Engineer: The target is a putative PIN family toxin of a toxin-antitoxin system, from Bacillota.

Target sequence: MIKAAIDTNILVSALLSPSGSPAKVIDCVLNGNVIMCYDSRIIAEYQEVLVRPKFGFEKKLVRQLIDFILHSGISVVPIPILDAFEDEDDKMFYEVAKTAKAYVVTGNEKHFPSDPIVITPQKFLSVVI

Starting minibinder: MELKALFEILLRFLEYLQKNGMTLDEALEQNGISREELERIAEEFLEEAKKKNNRPYYIFAKIFFRFFFGRPP

Predicted starting complex, target first:
Amino acid sequence: MIKAAIDTNILVSALLSPSGSPAKVIDCVLNGNVIMCYDSRIIAEYQEVLVRPKFGFEKKLVRQLIDFILHSGISVVPIPILDAFEDEDDKMFYEVAKTAKAYVVTGNEKHFPSDPIVITPQKFLSVVI
Amino acid sequence: MELKALFEILLRFLEYLQKNGMTLDEALEQNGISREELERIAEEFLEEAKKKNNRPYYIFAKIFFRFFFGRPP
């Protein structure tokens, strides 16, 4: 049972294309091999980003995806991390993951502390398979 | 059947259940649809979404299967 806080860009990429490691990571979630970890800040970001007009996703479909994440995943009350992040919006994924003893799955590892739990989607798939 | 039409059928059924608080069996009976018929429609939708490379619909189909059938297709 592998747990992950999944960067919003991974979720967007998986919705836009059937190929590549982001799509495969989300397939692992849909198949029950990976459990998503989140808090209210992460859900709010997913909701805000996924409904942006430039992506063209149907709002009712986005609602059903968010509802799935809420019911199938783990809601986390994170322990705050006092260190400053260059982008504070990335901090919430790391806080949730550290608290839940989960991975952070991101294509932007450089935005996160040097920590083995911060992992690319490609490397994460090697852990899950 | 057209991919969007299949989506609307499945979404309408899902939203009907959510709004009315009924069990899957109750909703199937009220709509005159067997579980096997609903599964066939969902399988057709998944196949068409995959064939046309429509990732949002593919993901919705997988959610539908997991939510109602407790398994991947």

Analyst: All structures and binding effects here are computed predictions, not laboratory measurements.

Engineer: Does binding survive F7I in the binder intact?

Analyst: No, it is predicted to weaken sharply. Phe7, in the binder's first helix, rests against the target's Glu58 and Leu61. Isoleucine keeps only Leu61, and the binder's Pro56 loses its own contact with that leucine. The broad ring probably covers a patch that a shorter, branched side chain cannot.

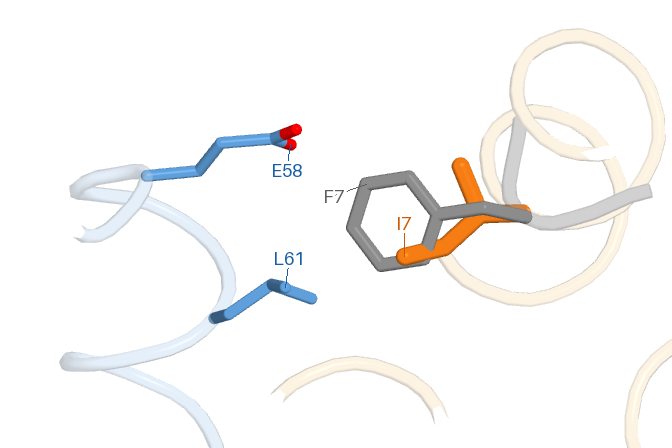
F7I beside the target's Glu58 and Leu61, with the old side chain gray, the new one orange and target residues blue. These views use one predicted model apiece and draw its polar contacts as dashes; the description keeps to bonds found in a majority of the models.

Engineer: I only want mutants that improve binding. Does L11I with F67M qualify?

Analyst: It qualifies; predicted binding goes up. Ile11 sits against the target's Lys60 and Gln64, as leucine did. In the fourth helix, Met67 grazes the target's Gln64, where phenylalanine had no steady contact. The binder's Glu15 also gains a salt bridge to the target's Lys60. That may help, but neither change can be credited alone. This mutant becomes the reference.

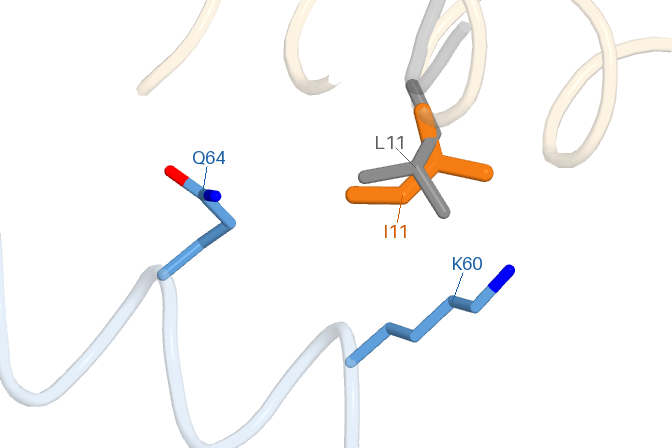
L11I with the target's Lys60 and Gln64.

Engineer: Which direction does binding move with K4H and R66V?

Analyst: Steeply downward, in the prediction. The binder's Lys4 forms a salt bridge with the target's Glu58, which histidine only brushes. Arg66, in the fourth helix, hydrogen-bonds to the target's backbone at Val29 and Leu30 and lies against its Phe68. Valine is short and has no side-chain donor, leaving only faint contact. Either loss could explain the drop.

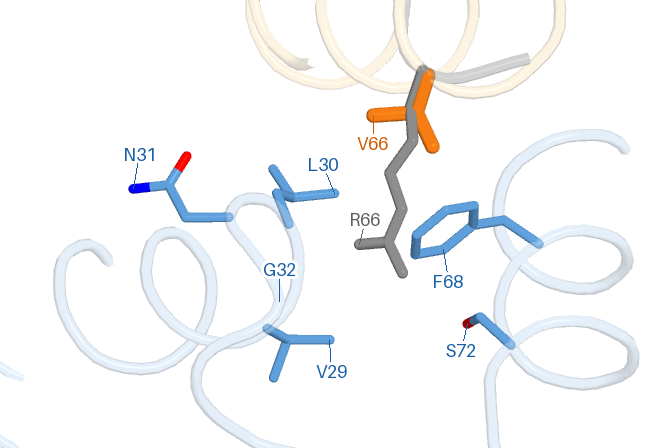
R66V near the target's Val29, Leu30 and Phe68.

Engineer: What happens to binding if we go with I59V and P72V?

Analyst: It is predicted to improve. Val59, though smaller than isoleucine, still nestles against the target's Leu15 and Leu30. In the binder's tail, Pro72 only skims the target's Asn31, while valine settles against both Leu30 and Asn31. Better coverage around Leu30 is a plausible reason, though the changes aren't separated. Both join the reference.

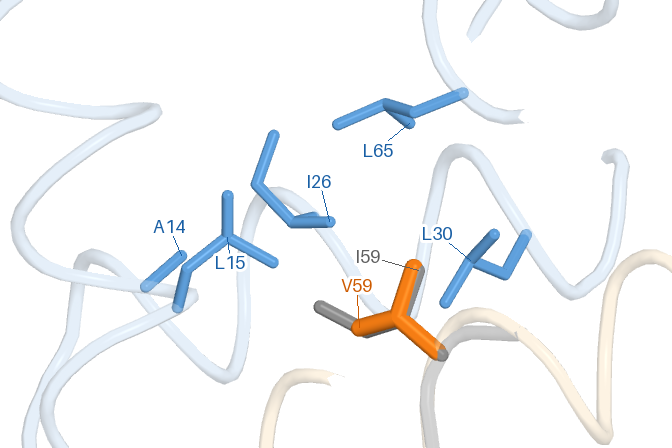
I59V among the target's Leu15, Ile26, Leu30 and Leu65.

Engineer: Will E8T with R66F let the binder engage the target more strongly?

Analyst: No, much less strongly, by prediction. Thr8 removes a negative charge near the target's Glu58, which ought to ease repulsion, but makes no steady contact. Phe66 still meets the target's Phe68 but cannot make arginine's backbone hydrogen bonds. Valine lost those too, so I suspect they matter, although both mutants carry a second change.

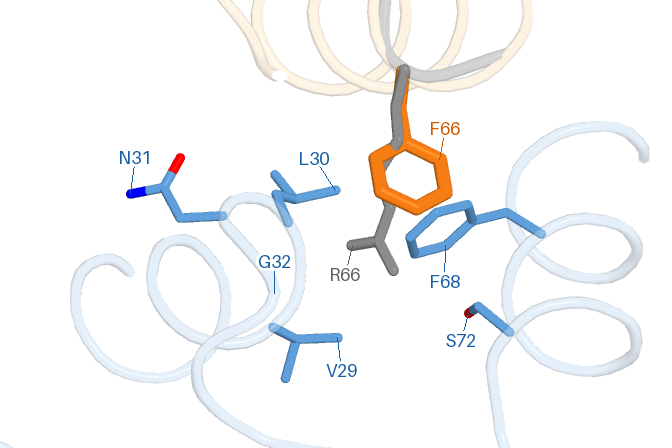
R66F near the target's Val29, Leu30 and Phe68.

Engineer: Tell me if K19E compromises binding.

Analyst: No, predicted binding is intact, and the reference stays. Neither lysine nor glutamate at this first-helix position holds a steady contact with the target, so the reversed charge has little to act on.

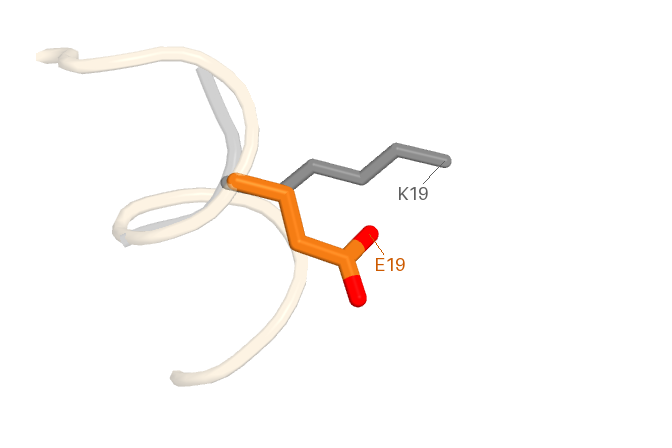
K19E, with no target residue close enough to be drawn.

Engineer: Does binding survive L24P?

Analyst: Yes, and it is predicted to improve, making this the new reference. Position 24, in the second helix, has no steady target contact before or after, so local contacts don't explain the gain. Elsewhere, the binder's Met67 now lies against the target's Phe68 and His71, its Lys19 approaches the target's like-charged Arg63, and its Glu15 loses the salt bridge. Proline restricts the backbone and may subtly shift the helices.

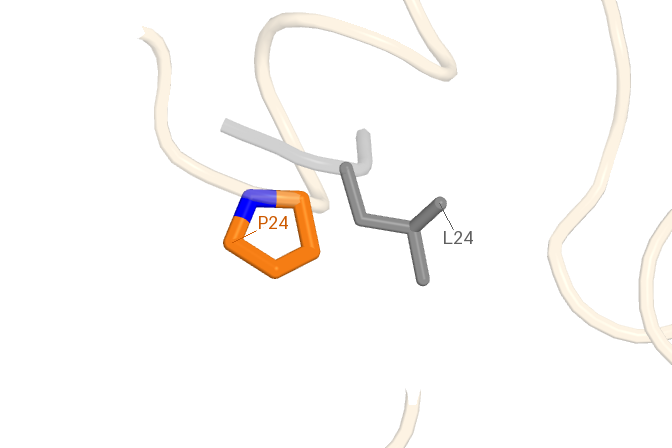
L24P, with no target residue near enough to show.

Engineer: Does L3E with Q18N count as an improvement?

Analyst: It doesn't; computed binding is flat. Both positions are in the first helix. Position 3 stays clear of the target either way, and Asn18, a shorter amide, keeps glutamine's hydrogen bond to the target's Gln64.

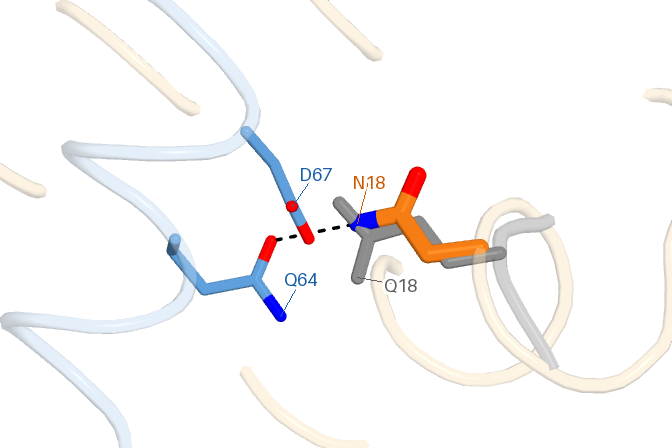
Q18N with the target's Gln64 and Asp67.

Engineer: Which way does binding move with R55E and R66K?

Analyst: Far downward, as modelled. The binder's Arg55, in the fourth helix, hydrogen-bonds to the target's backbone at Ala14 and Ala23 and forms a salt bridge with its Asp27. Glutamate loses those links, keeping only contact with the target's Leu15 and Pro18. Lys66 retains the positive charge and the Phe68 contact, but not the backbone bonds. Arginine's branched head, with several donors, seems to suit both sites, though I can't divide the blame.

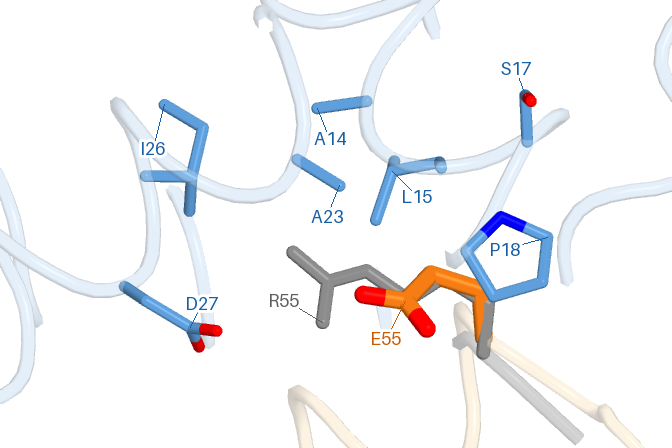
R55E beside the target's Ala14, Leu15, Pro18, Ala23 and Asp27.

Engineer: What happens if we go with Q18N alone?

Analyst: Nothing really; predicted binding is roughly unchanged. The hydrogen bond to the target's Gln64 persists, so either amide appears long enough.

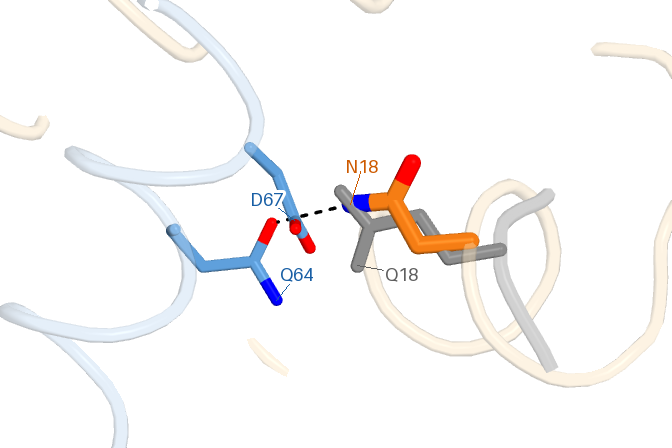
Q18N near the target's Gln64 and Asp67.

Engineer: Will Q18N together with K19E engage the target more strongly?

Analyst: No, about as strongly, the prediction says. Asn18 keeps its hydrogen bond and adds contact with the target's Asp67. Glu19 turns a like-charge encounter with the target's Arg63 into a salt bridge. That looks attractive, but charge pairs exposed to water often yield little, which may apply here.

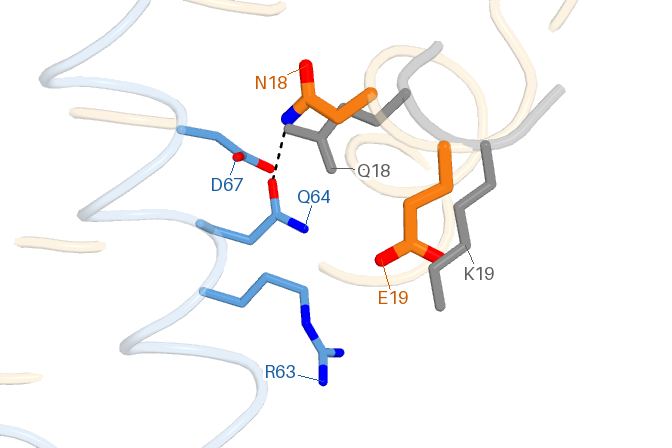
Q18N and K19E with the target's Arg63, Gln64 and Asp67.

Engineer: Tell me if K19E with N53G compromises binding.

Analyst: No, it is expected to hold at about the same level. Glu19 again pairs with the target's Arg63, with no evident benefit. The binder's loop position 53 has no steady target contact as asparagine or glycine.

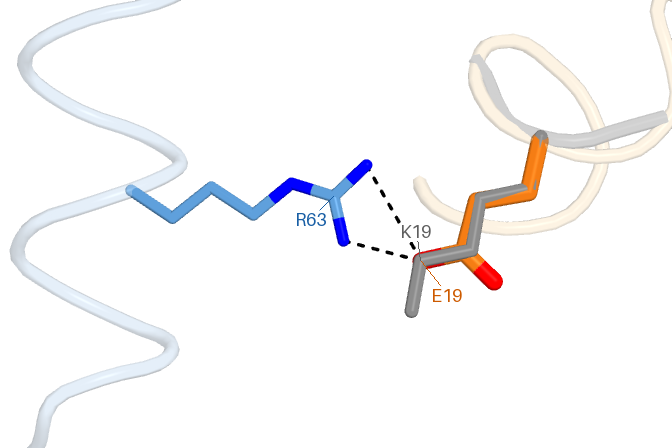
K19E beside the target's Arg63.

Engineer: Does binding survive I11A with Q18N intact?

Analyst: Yes, intact in the prediction, though no better. Ala11 keeps contact with the target's Lys60 but loses Gln64, while Asn18 still bonds to Gln64 and touches Asp67. The binder's Phe7 now also reaches Lys60, perhaps making up for the smaller side chain.

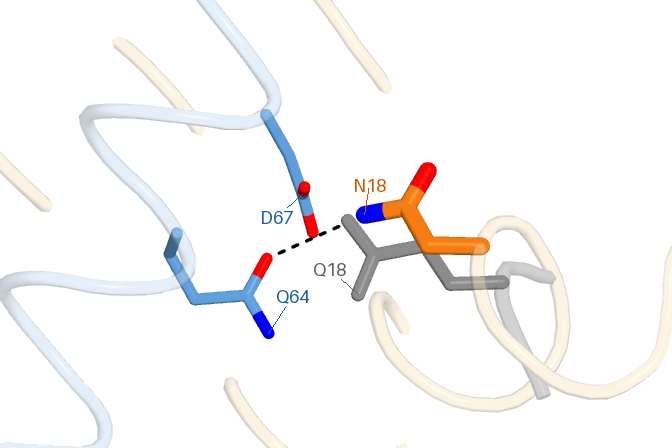
Q18N next to the target's Gln64 and Asp67.

Engineer: Does R55Y with F60R qualify as an improvement?

Analyst: It doesn't; predicted binding falls heavily. The mutant has no reliable placement on the target, so I can't describe new contacts. Tyrosine cannot reproduce Arg55's salt bridge to the target's Asp27. The binder's Phe60 normally covers the target's Leu61 and Gln64, and arginine would bring a charge to that partly hydrophobic patch. Either could be disruptive.

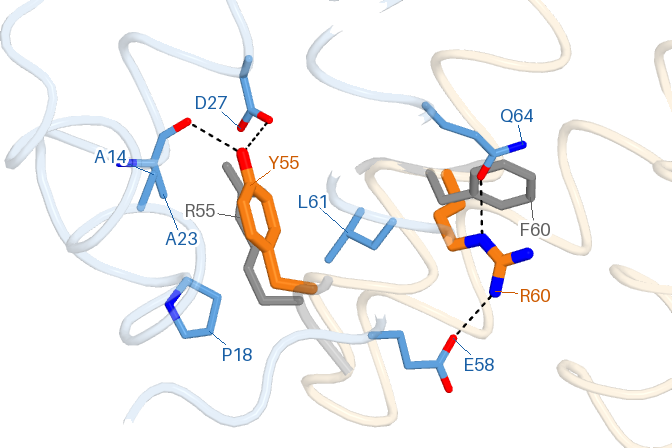
R55Y and F60R with the target's Ala23, Asp27, Leu61 and Gln64.

Engineer: Which direction does binding move with K19E alone, on the current reference?

Analyst: Nowhere; the prediction stays flat. Glutamate removes the like-charge pairing but only grazes the target's Arg63. The salt bridge seen in other mutants therefore seems unreliable.

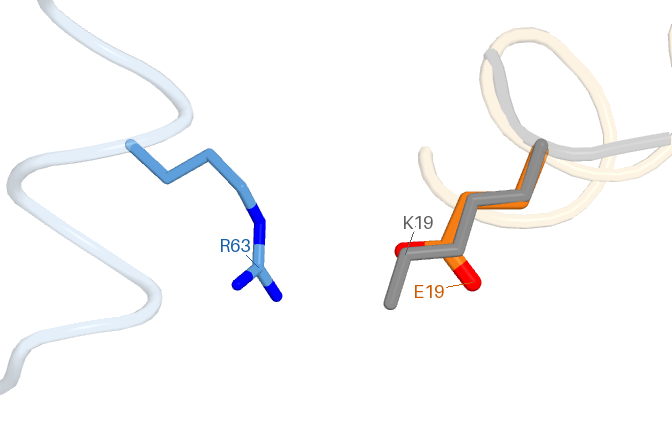
K19E near the target's Arg63.

Engineer: What happens if we go with I11A and K19E?

Analyst: Computed binding is roughly unchanged. Ala11 gives up isoleucine's packing and just brushes the target's Gln64, while Glu19 skims its Arg63. The binder's Phe7 again picks up the target's Lys60. Bulk at position 11 appears dispensable.

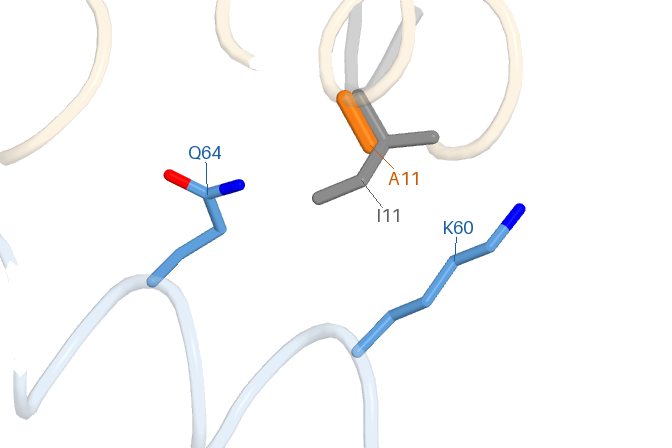
I11A with the target's Lys60 and Gln64.

Engineer: Will Q18G with Y58H make the binder engage more strongly?

Analyst: No, about as strongly, as modelled. Gly18 loses the hydrogen bond to the target's Gln64, and His58, in the fourth helix, loses tyrosine's faint contact with the target's Asp27. The binder's Lys62 trades its hydrogen bond to the target's Asn31 for a salt bridge to Asp27. Either the lost contacts matter little or that exchange offsets them.

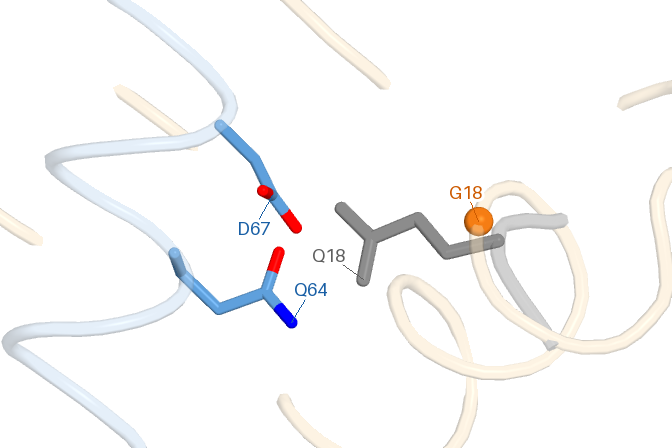
Q18G near the target's Gln64 and Asp67.

Engineer: Tell me if L14H with Y57T compromises binding.

Analyst: Yes, it is predicted to suffer badly, and no dependable bound arrangement emerges. In the reference, the binder's Leu14 leans on the target's Gln64, and its Tyr57 hydrogen-bonds to the target's Glu58 while covering Leu61. Threonine is probably too short for both jobs, and histidine is more polar than leucine. Their separate effects are unknown.

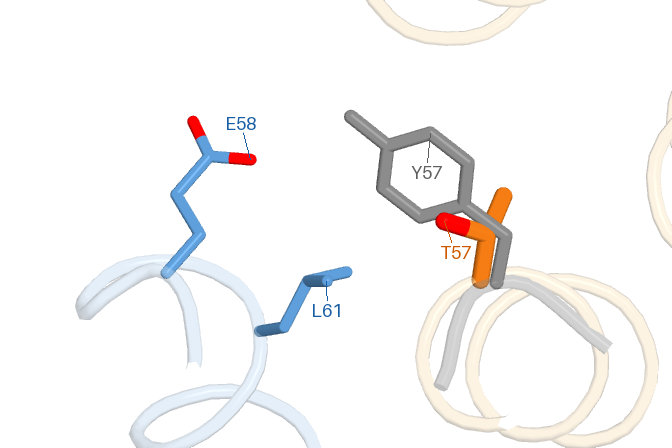
Y57T beside the target's Glu58 and Leu61.

Engineer: Which design comes out best overall?

Analyst: The reference carrying L11I, L24P, I59V, F67M and P72V. It is predicted to bind far better than the start, with a confidently modelled interface.

Final sequence: MELKALFEILIRFLEYLQKNGMTPDEALEQNGISREELERIAEEFLEEAKKKNNRPYYVFAKIFFRMFFGRVP

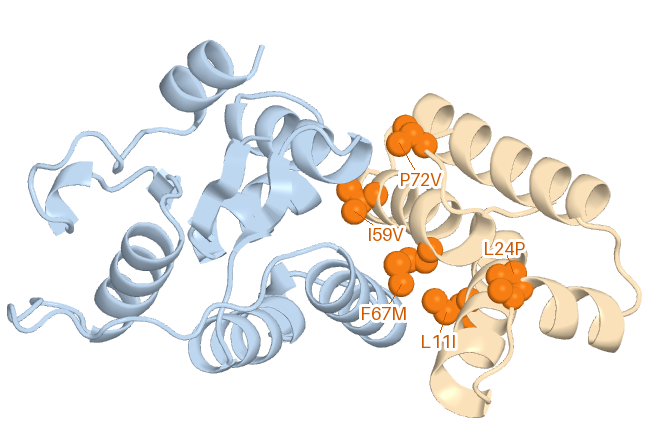
The final complex, with the target pale blue, the binder pale orange and side chains that differ from the start as orange spheres.

Engineer: So what does this target want from a binder?

Analyst: The predictions favor aromatic cover over the target's Glu58 and Leu61. The binder's Phe7 is the clearest case, since replacing it with isoleucine alone is costly, and its Tyr57 and Phe60 also lie on Leu61. They favor arginine at binder positions 55 and 66, donating hydrogen bonds to the target's backbone, with Arg55 also pairing with its Asp27. Every mutant replacing either arginine fares far worse, though each carries a second change. With the same caveat, keep the binder's Lys4 for its salt bridge and Leu14 for its packing.

The improved designs put the binder's Val59 on the target's Leu15 and Leu30, Met67 on its Phe68 and His71, and Val72 by its Asn31, while Pro24 seems to help indirectly. Binder positions 11, 18 and 19 tolerate the substitutions tried, and a salt bridge to the target's Arg63 brings no predicted gain. Avoid shrinking the central aromatics, adding charge beside the target's Leu61, or assuming lysine can stand in for arginine.